# Reshaping a nanobody's interface with an AlpA family regulator

The target, an AlpA family phage regulatory protein from Chromatiaceae: MHTPATPRRYLRERALAEHLSVHRSTLRRWVARGLMPAPIRLGLRTVVWDAEEIEHWQAARAAAPRGQPE

The starting binder, a 122-residue nanobody: QVQLQESGGGLVQAGGSLRLSCAVSGSIFSILDMDWYRQAPGKQRELVASLDDDGNTGYADSVKGRFTITRDNAKNTVYLQMNSLKPEDTAVYYCHAVVDELLDREYVYAYWGQGTQVTVSS

The two are predicted to dock like this:
């Protein structure tokens, strides 16, 4: 186990939808279609996304040719 | 900033009981999930028990009926009562918490304790 200087940050579904400026239904559709990073299960019931993984994914989308997933 | 401290581990004979504690301290707004994991030598760390902020619990099949996770919200402490211990339960037990911190509530953060050894002799 690694103990970084900054603790690992996660986003729950509501916060992620706000972070990406999309409705939660769009977020769920993207997850179901494999168009974004997969969620992580913490414990048995907490489903989150790694914030740095999301930021890297967003940066890659911003650098890509025109055309965004829907 | 948030720290987890496990205690209560030790050596116990098969069939015995132990109670592990994990105290969470620091600048906490709320604790969303508190879990116990364990890791035996040469094996992957596995989830043993989980308790969320609604009081829902979950257990690995290998410990159901023998282990009970509880929480004292006033003390920010989670407990693992381990009964009917078996040699196969020998491992380092780690506390894990998912928290909202007082000054940054957009994100949740995950912290690990340093672990406490449980050894069950036959």
């Amino acid at each position: 186990m690694h103990t970084p200087a900054t603790p690992r940050r996660y986003l729950r579904e509501r916060a992620l939808a706000e972070h990406l400026s999309v409705h939660r239904s769009t977020l769920r559709r993207w997850v179901a279609r494999g168009l974004m990073p997969a969620p992580i299960r913490l414990g048995l019931r907490t489903v989150v996304w790694d914030a740095e993984e999301i930021e890297h994914w967003q940066a890659a989308r911003a650098a890509a040719p025109r055309g965004q997933p829907e | 900033q948030v720290q987890l401290q496990e205690s209560g581990g030790g050596l116990v004979q098969a069939g015995g009981s132990l109670r592990l504690s994990c105290a969470v301290s620091g600048s906490i707004f709320s604790i969303l999930d508190m879990d116990w994991y364990r890791q035996a030598p040469g094996k992957q760390r596995e989830l043993v028990a989980s308790l969320d902020d609604d009081g829902n619990t979950g257990y690995a099949d290998s410990v159901k009926g023998r282990f009970t996770i509880t929480r004292d919200n006033a003390k920010n402490t989670v407990y693992l009562q381990m009964n009917s211990l078996k040699p196969e339960d020998t491992a380092v037990y780690y506390c894990h918490a998912v928290v909202d911190e007082l000054l940054d509530r957009e994100y949740v953060y995950a912290y690990w304790g340093q672990g406490t050894q449980v050894t069950v002799s036959s």

The site takes in a loop near the target's N-terminus (P7 to R12), a strand-loop-strand segment (L42 to V48) and nearby helical residues such as A51. At the start, the nanobody's CDR3 ran along the N-terminal loop, while CDR1, CDR2 and the framework gathered around the target's G43 to T46. Numbering is sequential along each chain and follows no antibody scheme.

All structures and binding changes here were computed, and none was measured. Each step made one change to the best design so far, called the reference, and was compared with it.

## Step 1: Y111D

Y111D was predicted to bind more loosely than the reference. The binder's Y111, in CDR3, had rested against the target's P7, a natural partner for an aromatic ring. With a small, charged aspartate there, the complex could not be modelled reliably, so its new contacts were unknown. The tyrosine stayed.

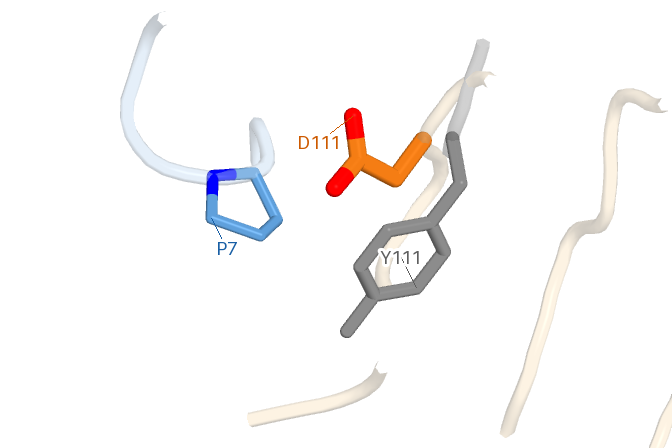
Y111D beside the target's P7, with the old side chain in gray, the new one in orange and target residues in blue. These views use one predicted model apiece and draw its polar contacts as dashes; the text counts only contacts that most of the models share.

## Step 2: D35T

Introducing D35T into CDR1 raised the predicted affinity. The aspartate had only grazed the target's G43, whereas threonine settled against it. Glycine offers only backbone to its neighbors, and a neutral side chain with a methyl group probably sat there more easily than a carboxylate that had to shed water. This became the reference.

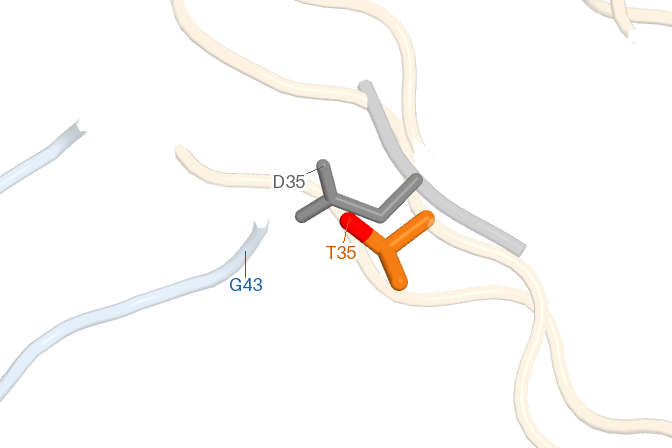
D35T and the target's G43.

## Step 3: A110E

A110E, in CDR3, appeared to leave the modelled affinity higher. Like alanine, glutamate lay against the target's Y10, but it also hydrogen-bonded to that residue and reached the target's L42. Its length and polar tip plausibly outweighed a lost contact between the binder's L47 and the target's G43. A110E was carried forward alongside D35T.

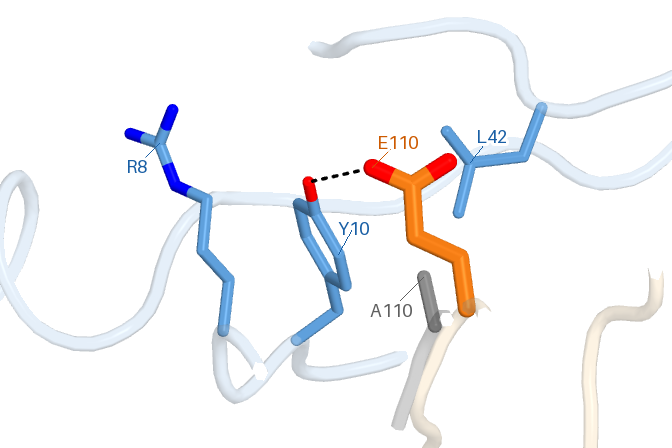
A110E with the target's R8, Y10 and L42.

## Step 4: L32A

The L32A variant was expected to keep roughly the affinity of the reference. In CDR1, leucine had leaned on the target's R12, which alanine scarcely reached. Elsewhere, the binder's Y37 gained a hydrogen bond to the backbone of target G43 and its V98 met target T46, while its Y107 left target Y10. These shifts may have cancelled out, and leucine was retained.

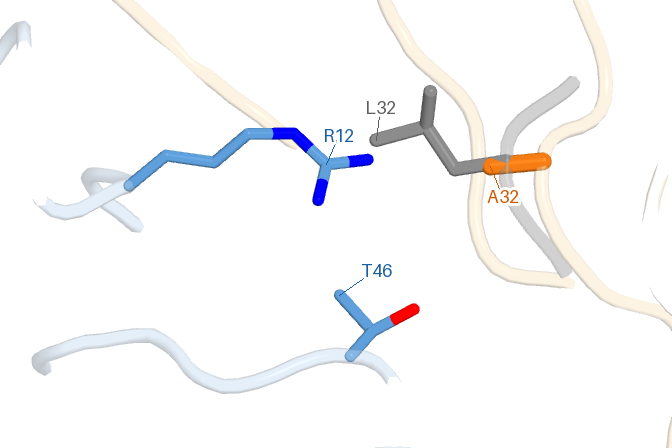
L32A with the target's R12 and T46.

## Step 5: V108Y

The predicted affinity of V108Y came out far behind the reference. The binder's V108, in CDR3, made a backbone-to-backbone hydrogen bond with the target's Y10, and nestled against both Y10 and R12. Tyrosine gave no trustworthy model of the complex. With the two backbones so close, there may have been no room for a ring.

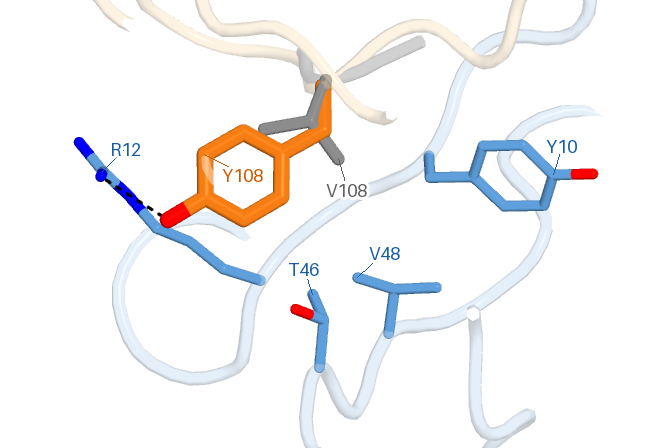
V108Y among the target's Y10, R12, T46 and V48.

## Step 6: Y107M

Y107M behaved as a badly compromised binder in the model. The tyrosine, also in CDR3, had spanned the target's R9, Y10, L11 and A51, and methionine held on to L11 alone. Other binder residues picked up target L44, T46 and V48, although the binder's S50 lost L44. A slim, flexible chain apparently could not replace the broad ring.

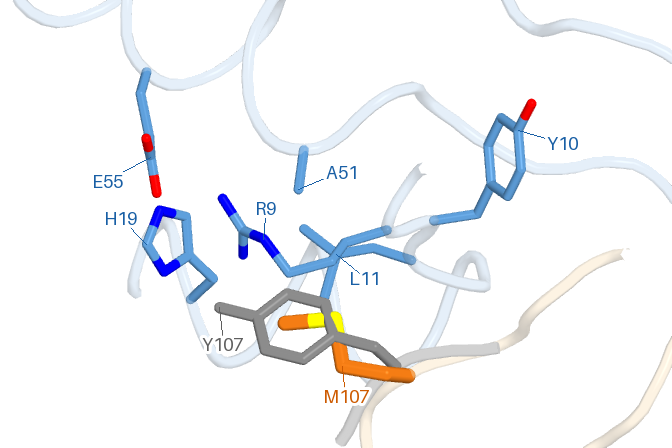
Y107M with the target's R9, Y10, L11 and A51.

## Step 7: L32M

L32M was flagged as a probably looser binder than the reference. Methionine met the target's R12 just as leucine had. The binder's Y107 slipped off target Y10, but that had also happened with L32A at no net cost, so the contacts did not clearly explain the drop.

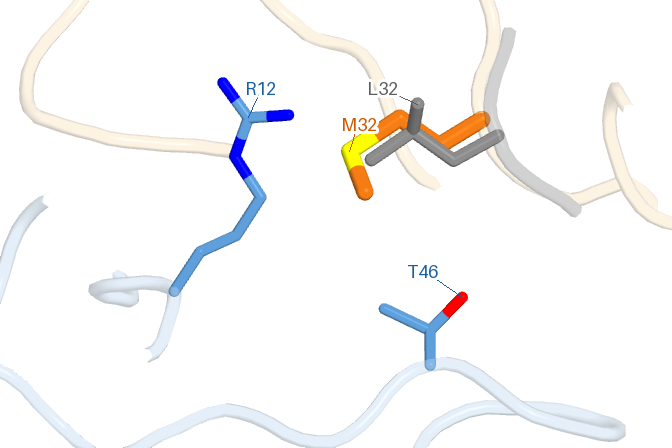
L32M near the target's R12 and T46.

## Step 8: Y109I

Introducing Y109I into CDR3 sharply lowered the predicted affinity. Tyrosine had covered the target's P7, R8 and R9. Isoleucine kept P7 and R9 but lost R8, and the binder's Y107 lost target Y10. A flat ring can stack against proline and arginine, which a branched aliphatic group probably imitated poorly.

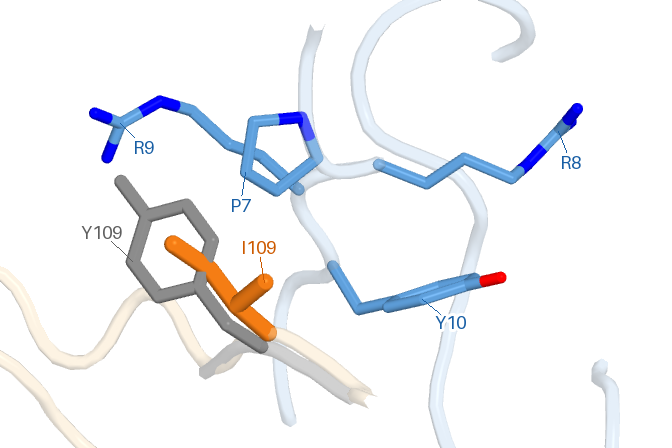
Y109I along the target's P7 to Y10.

## Step 9: Y111L

Y111L seemed to leave the computed affinity much lower. In this reference, the binder's Y111 only brushed the target's P7. Leucine made no lasting contact with the target, and the binder's Y107 again lost target Y10. Such small shifts hardly explained so large a fall. Since aspartate had also fared worse, the tyrosine may have helped hold CDR3 in shape.

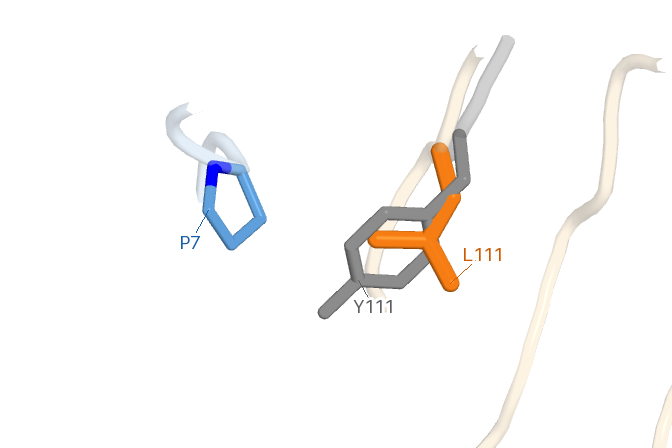
Y111L and the target's P7.

## Step 10: Y107W

The Y107W variant was predicted to lose a great deal of affinity. Tryptophan preserved the contacts with the target's R9, L11 and A51, giving up only Y10. Being aromatic was evidently not enough. The larger ring system may have fitted awkwardly, or tyrosine's hydroxyl may have mattered.

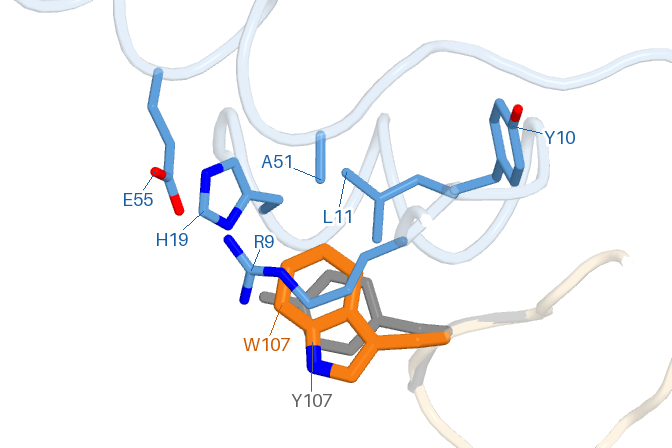
Y107W with the target's R9, Y10, L11 and A51.

## Step 11: H96Q

Set against the reference, H96Q came out far behind in predicted affinity. At the base of CDR3, histidine had been in marginal contact with the target's G43, and glutamine was equally marginal against L42. The binder's E106 gained a hydrogen bond to target H19, while its Y107 lost target Y10. These contacts left the size of the loss unexplained, though histidine might have supported the loop.

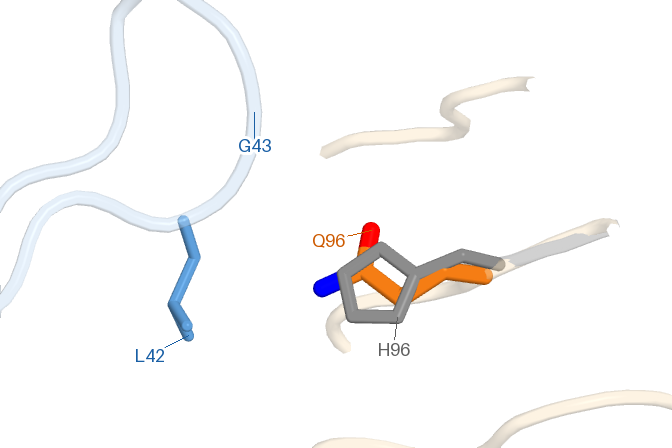
H96Q beside the target's L42 and G43.

## Step 12: V108W

Variant V108W was modelled as a severely weakened binder. Valine had fitted against the target's Y10 and R12, but with tryptophan no dependable binding arrangement emerged. This echoed V108Y and strengthened the inference that large rings crowded the backbone pairing with target Y10.

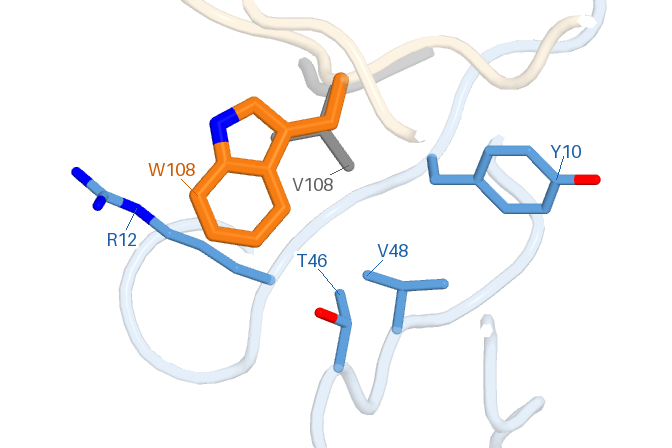
V108W among the target's Y10, R12, T46 and V48.

## Step 13: Y107I

The prediction for Y107I was looser binding than the reference. Isoleucine kept the target's R9 and L11 but missed Y10 and A51, and the binder's V108 lost target R12. New hydrogen bonds, all involving backbone, linked the binder's R105 and E106 to target R12, and E106 to target R14. They may explain why the loss was milder than with methionine or tryptophan.

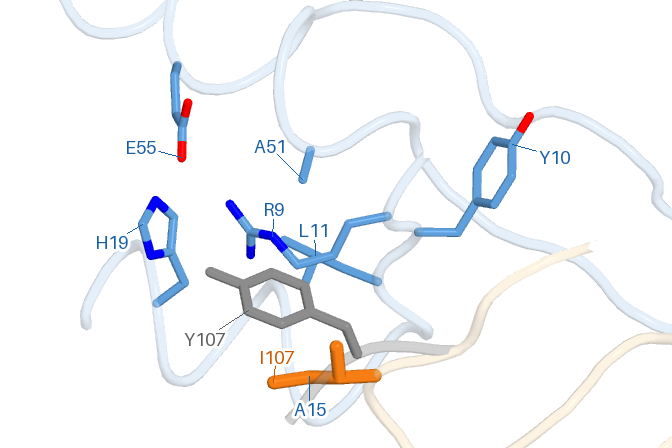
Y107I with the target's R9, Y10, L11 and A51.

## Step 14: Y107L

Putting Y107L into the binder cut its predicted affinity steeply. Tyrosine had bridged the target's R9, Y10, L11 and A51, whereas the leucine variant could not be placed on the target with any certainty. After methionine, tryptophan and isoleucine, this suggested that the spot needed more than hydrophobic bulk.

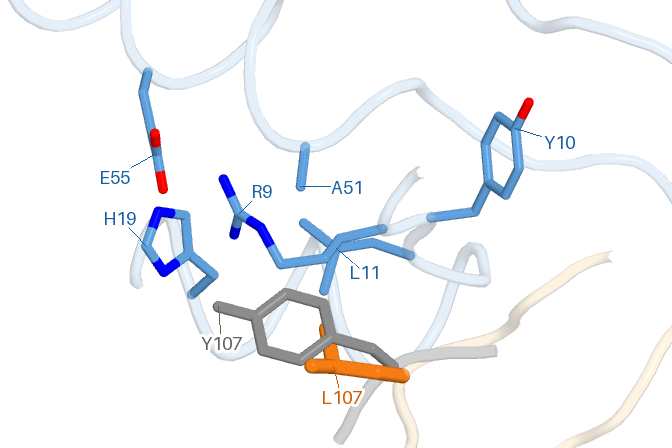
Y107L near the target's R9, Y10, L11 and A51.

## Step 15: V108A

V108A appeared to leave the predicted affinity lower, though by less than the aromatic replacements had. Alanine preserved the backbone hydrogen bond with the target's Y10 but lost valine's packing against Y10 and R12. Valine thus seemed large enough to fill the space and small enough to let the backbones meet.

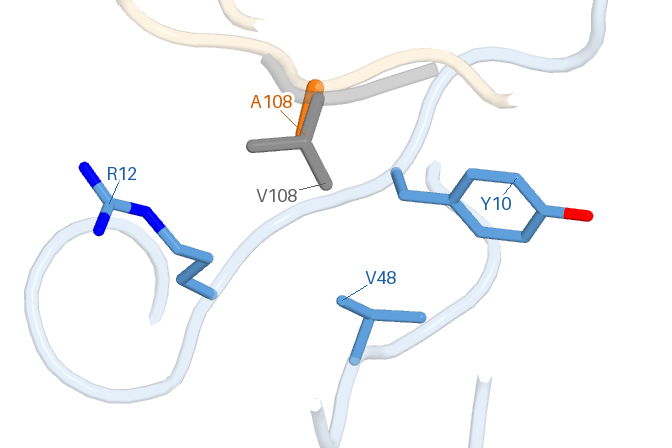
V108A with the target's Y10, R12 and V48.

## Step 16: Y109F

The Y109F variant was expected to bind about as well as the reference. Phenylalanine stayed against the target's P7 and R9 and let go of R8. Isoleucine had made the same contacts and fared far worse, which pointed to the ring as the important feature, with the hydroxyl and the R8 contact dispensable. With no gain, tyrosine stayed.

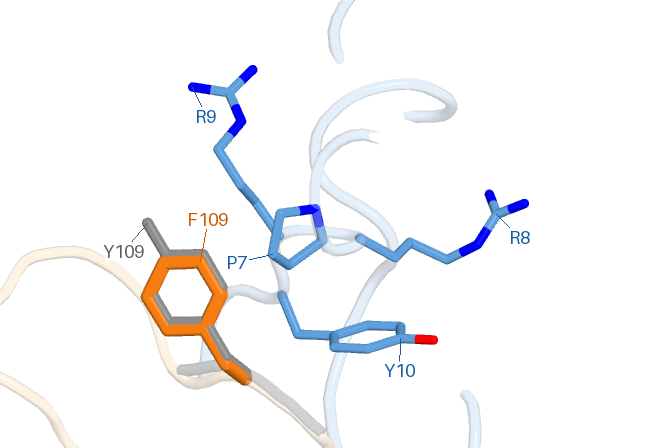
Y109F along the target's P7 to Y10.

## Step 17: D33E

The computed affinity of D33E came out far ahead of the reference. In CDR1, aspartate had touched the target's G43 and hydrogen-bonded to the backbone of L44. Glutamate kept both interactions, lay against L44 and R45, and added hydrogen bonds to the backbone of R45 and T46 and to the T46 side chain. The binder's L47 also gained contact with target L44.

The charge was unchanged, so reach was the likely cause. An extra methylene seemed to carry the carboxylate into the target's loop, where backbone NH groups and a threonine hydroxyl would make good partners. This became the reference.

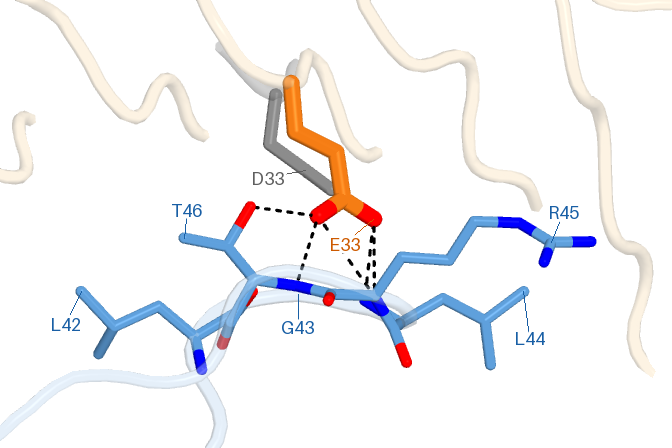
D33E with the target's L42 to T46.

## Step 18: Y109D

Variant Y109D behaved as a much poorer binder in the prediction. Tyrosine had rested on the target's P7 and R9, while aspartate merely skimmed R8, R9 and Y10. The binder's Y107 lost its hydrogen bond to target R9, and both Y107 and V108 lost their packing against target Y10. Even beside arginines, a negative charge was apparently no substitute for the ring, and the change was dropped.

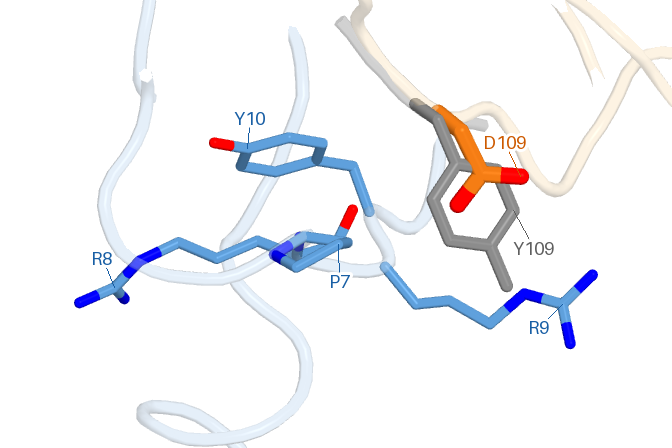
Y109D along the target's P7 to Y10.

## The final design

The best design overall carried D33E/D35T/A110E: QVQLQESGGGLVQAGGSLRLSCAVSGSIFSILEMTWYRQAPGKQRELVASLDDDGNTGYADSVKGRFTITRDNAKNTVYLQMNSLKPEDTAVYYCHAVVDELLDREYVYEYWGQGTQVTVSS

It was predicted to bind far better than the starting nanobody, and its interface was modelled with confidence.

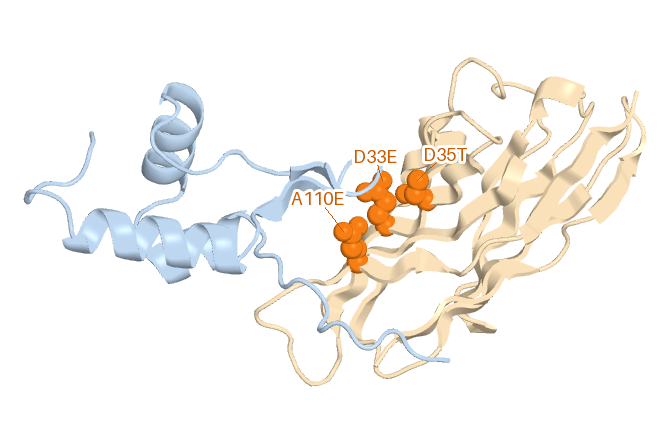
The final complex, with the target in pale blue, the binder in pale orange and the side chains that differ from the start as orange spheres.

## What this target wants from a binder

Along the target's N-terminal loop, the predictions favor a closely fitted CDR3. Binder position 107 does best with tyrosine, spanning target R9, Y10, L11 and A51. Position 108 suits a compact valine that packs while its backbone pairs with target Y10. Position 109 needs a ring, tyrosine or phenylalanine, against target P7 and R9, and position 110 prefers glutamate to alanine for reaching target Y10 and L42.

At the target's G43 to T46 segment, the predictions favor glutamate at binder position 33, long enough to hydrogen-bond along the backbone, and threonine over aspartate at 35. The binder's L47, S50 and N56 also line this segment, but were never varied. Binder position 32 accepts leucine or alanine.

The predictions argue against large rings at binder position 108 or trimming it to alanine, aliphatic chains or tryptophan at 107, isoleucine or aspartate at 109, and methionine at 32. They also favor keeping the binder's H96 and Y111, where every replacement tried was costly despite how little either touched the target.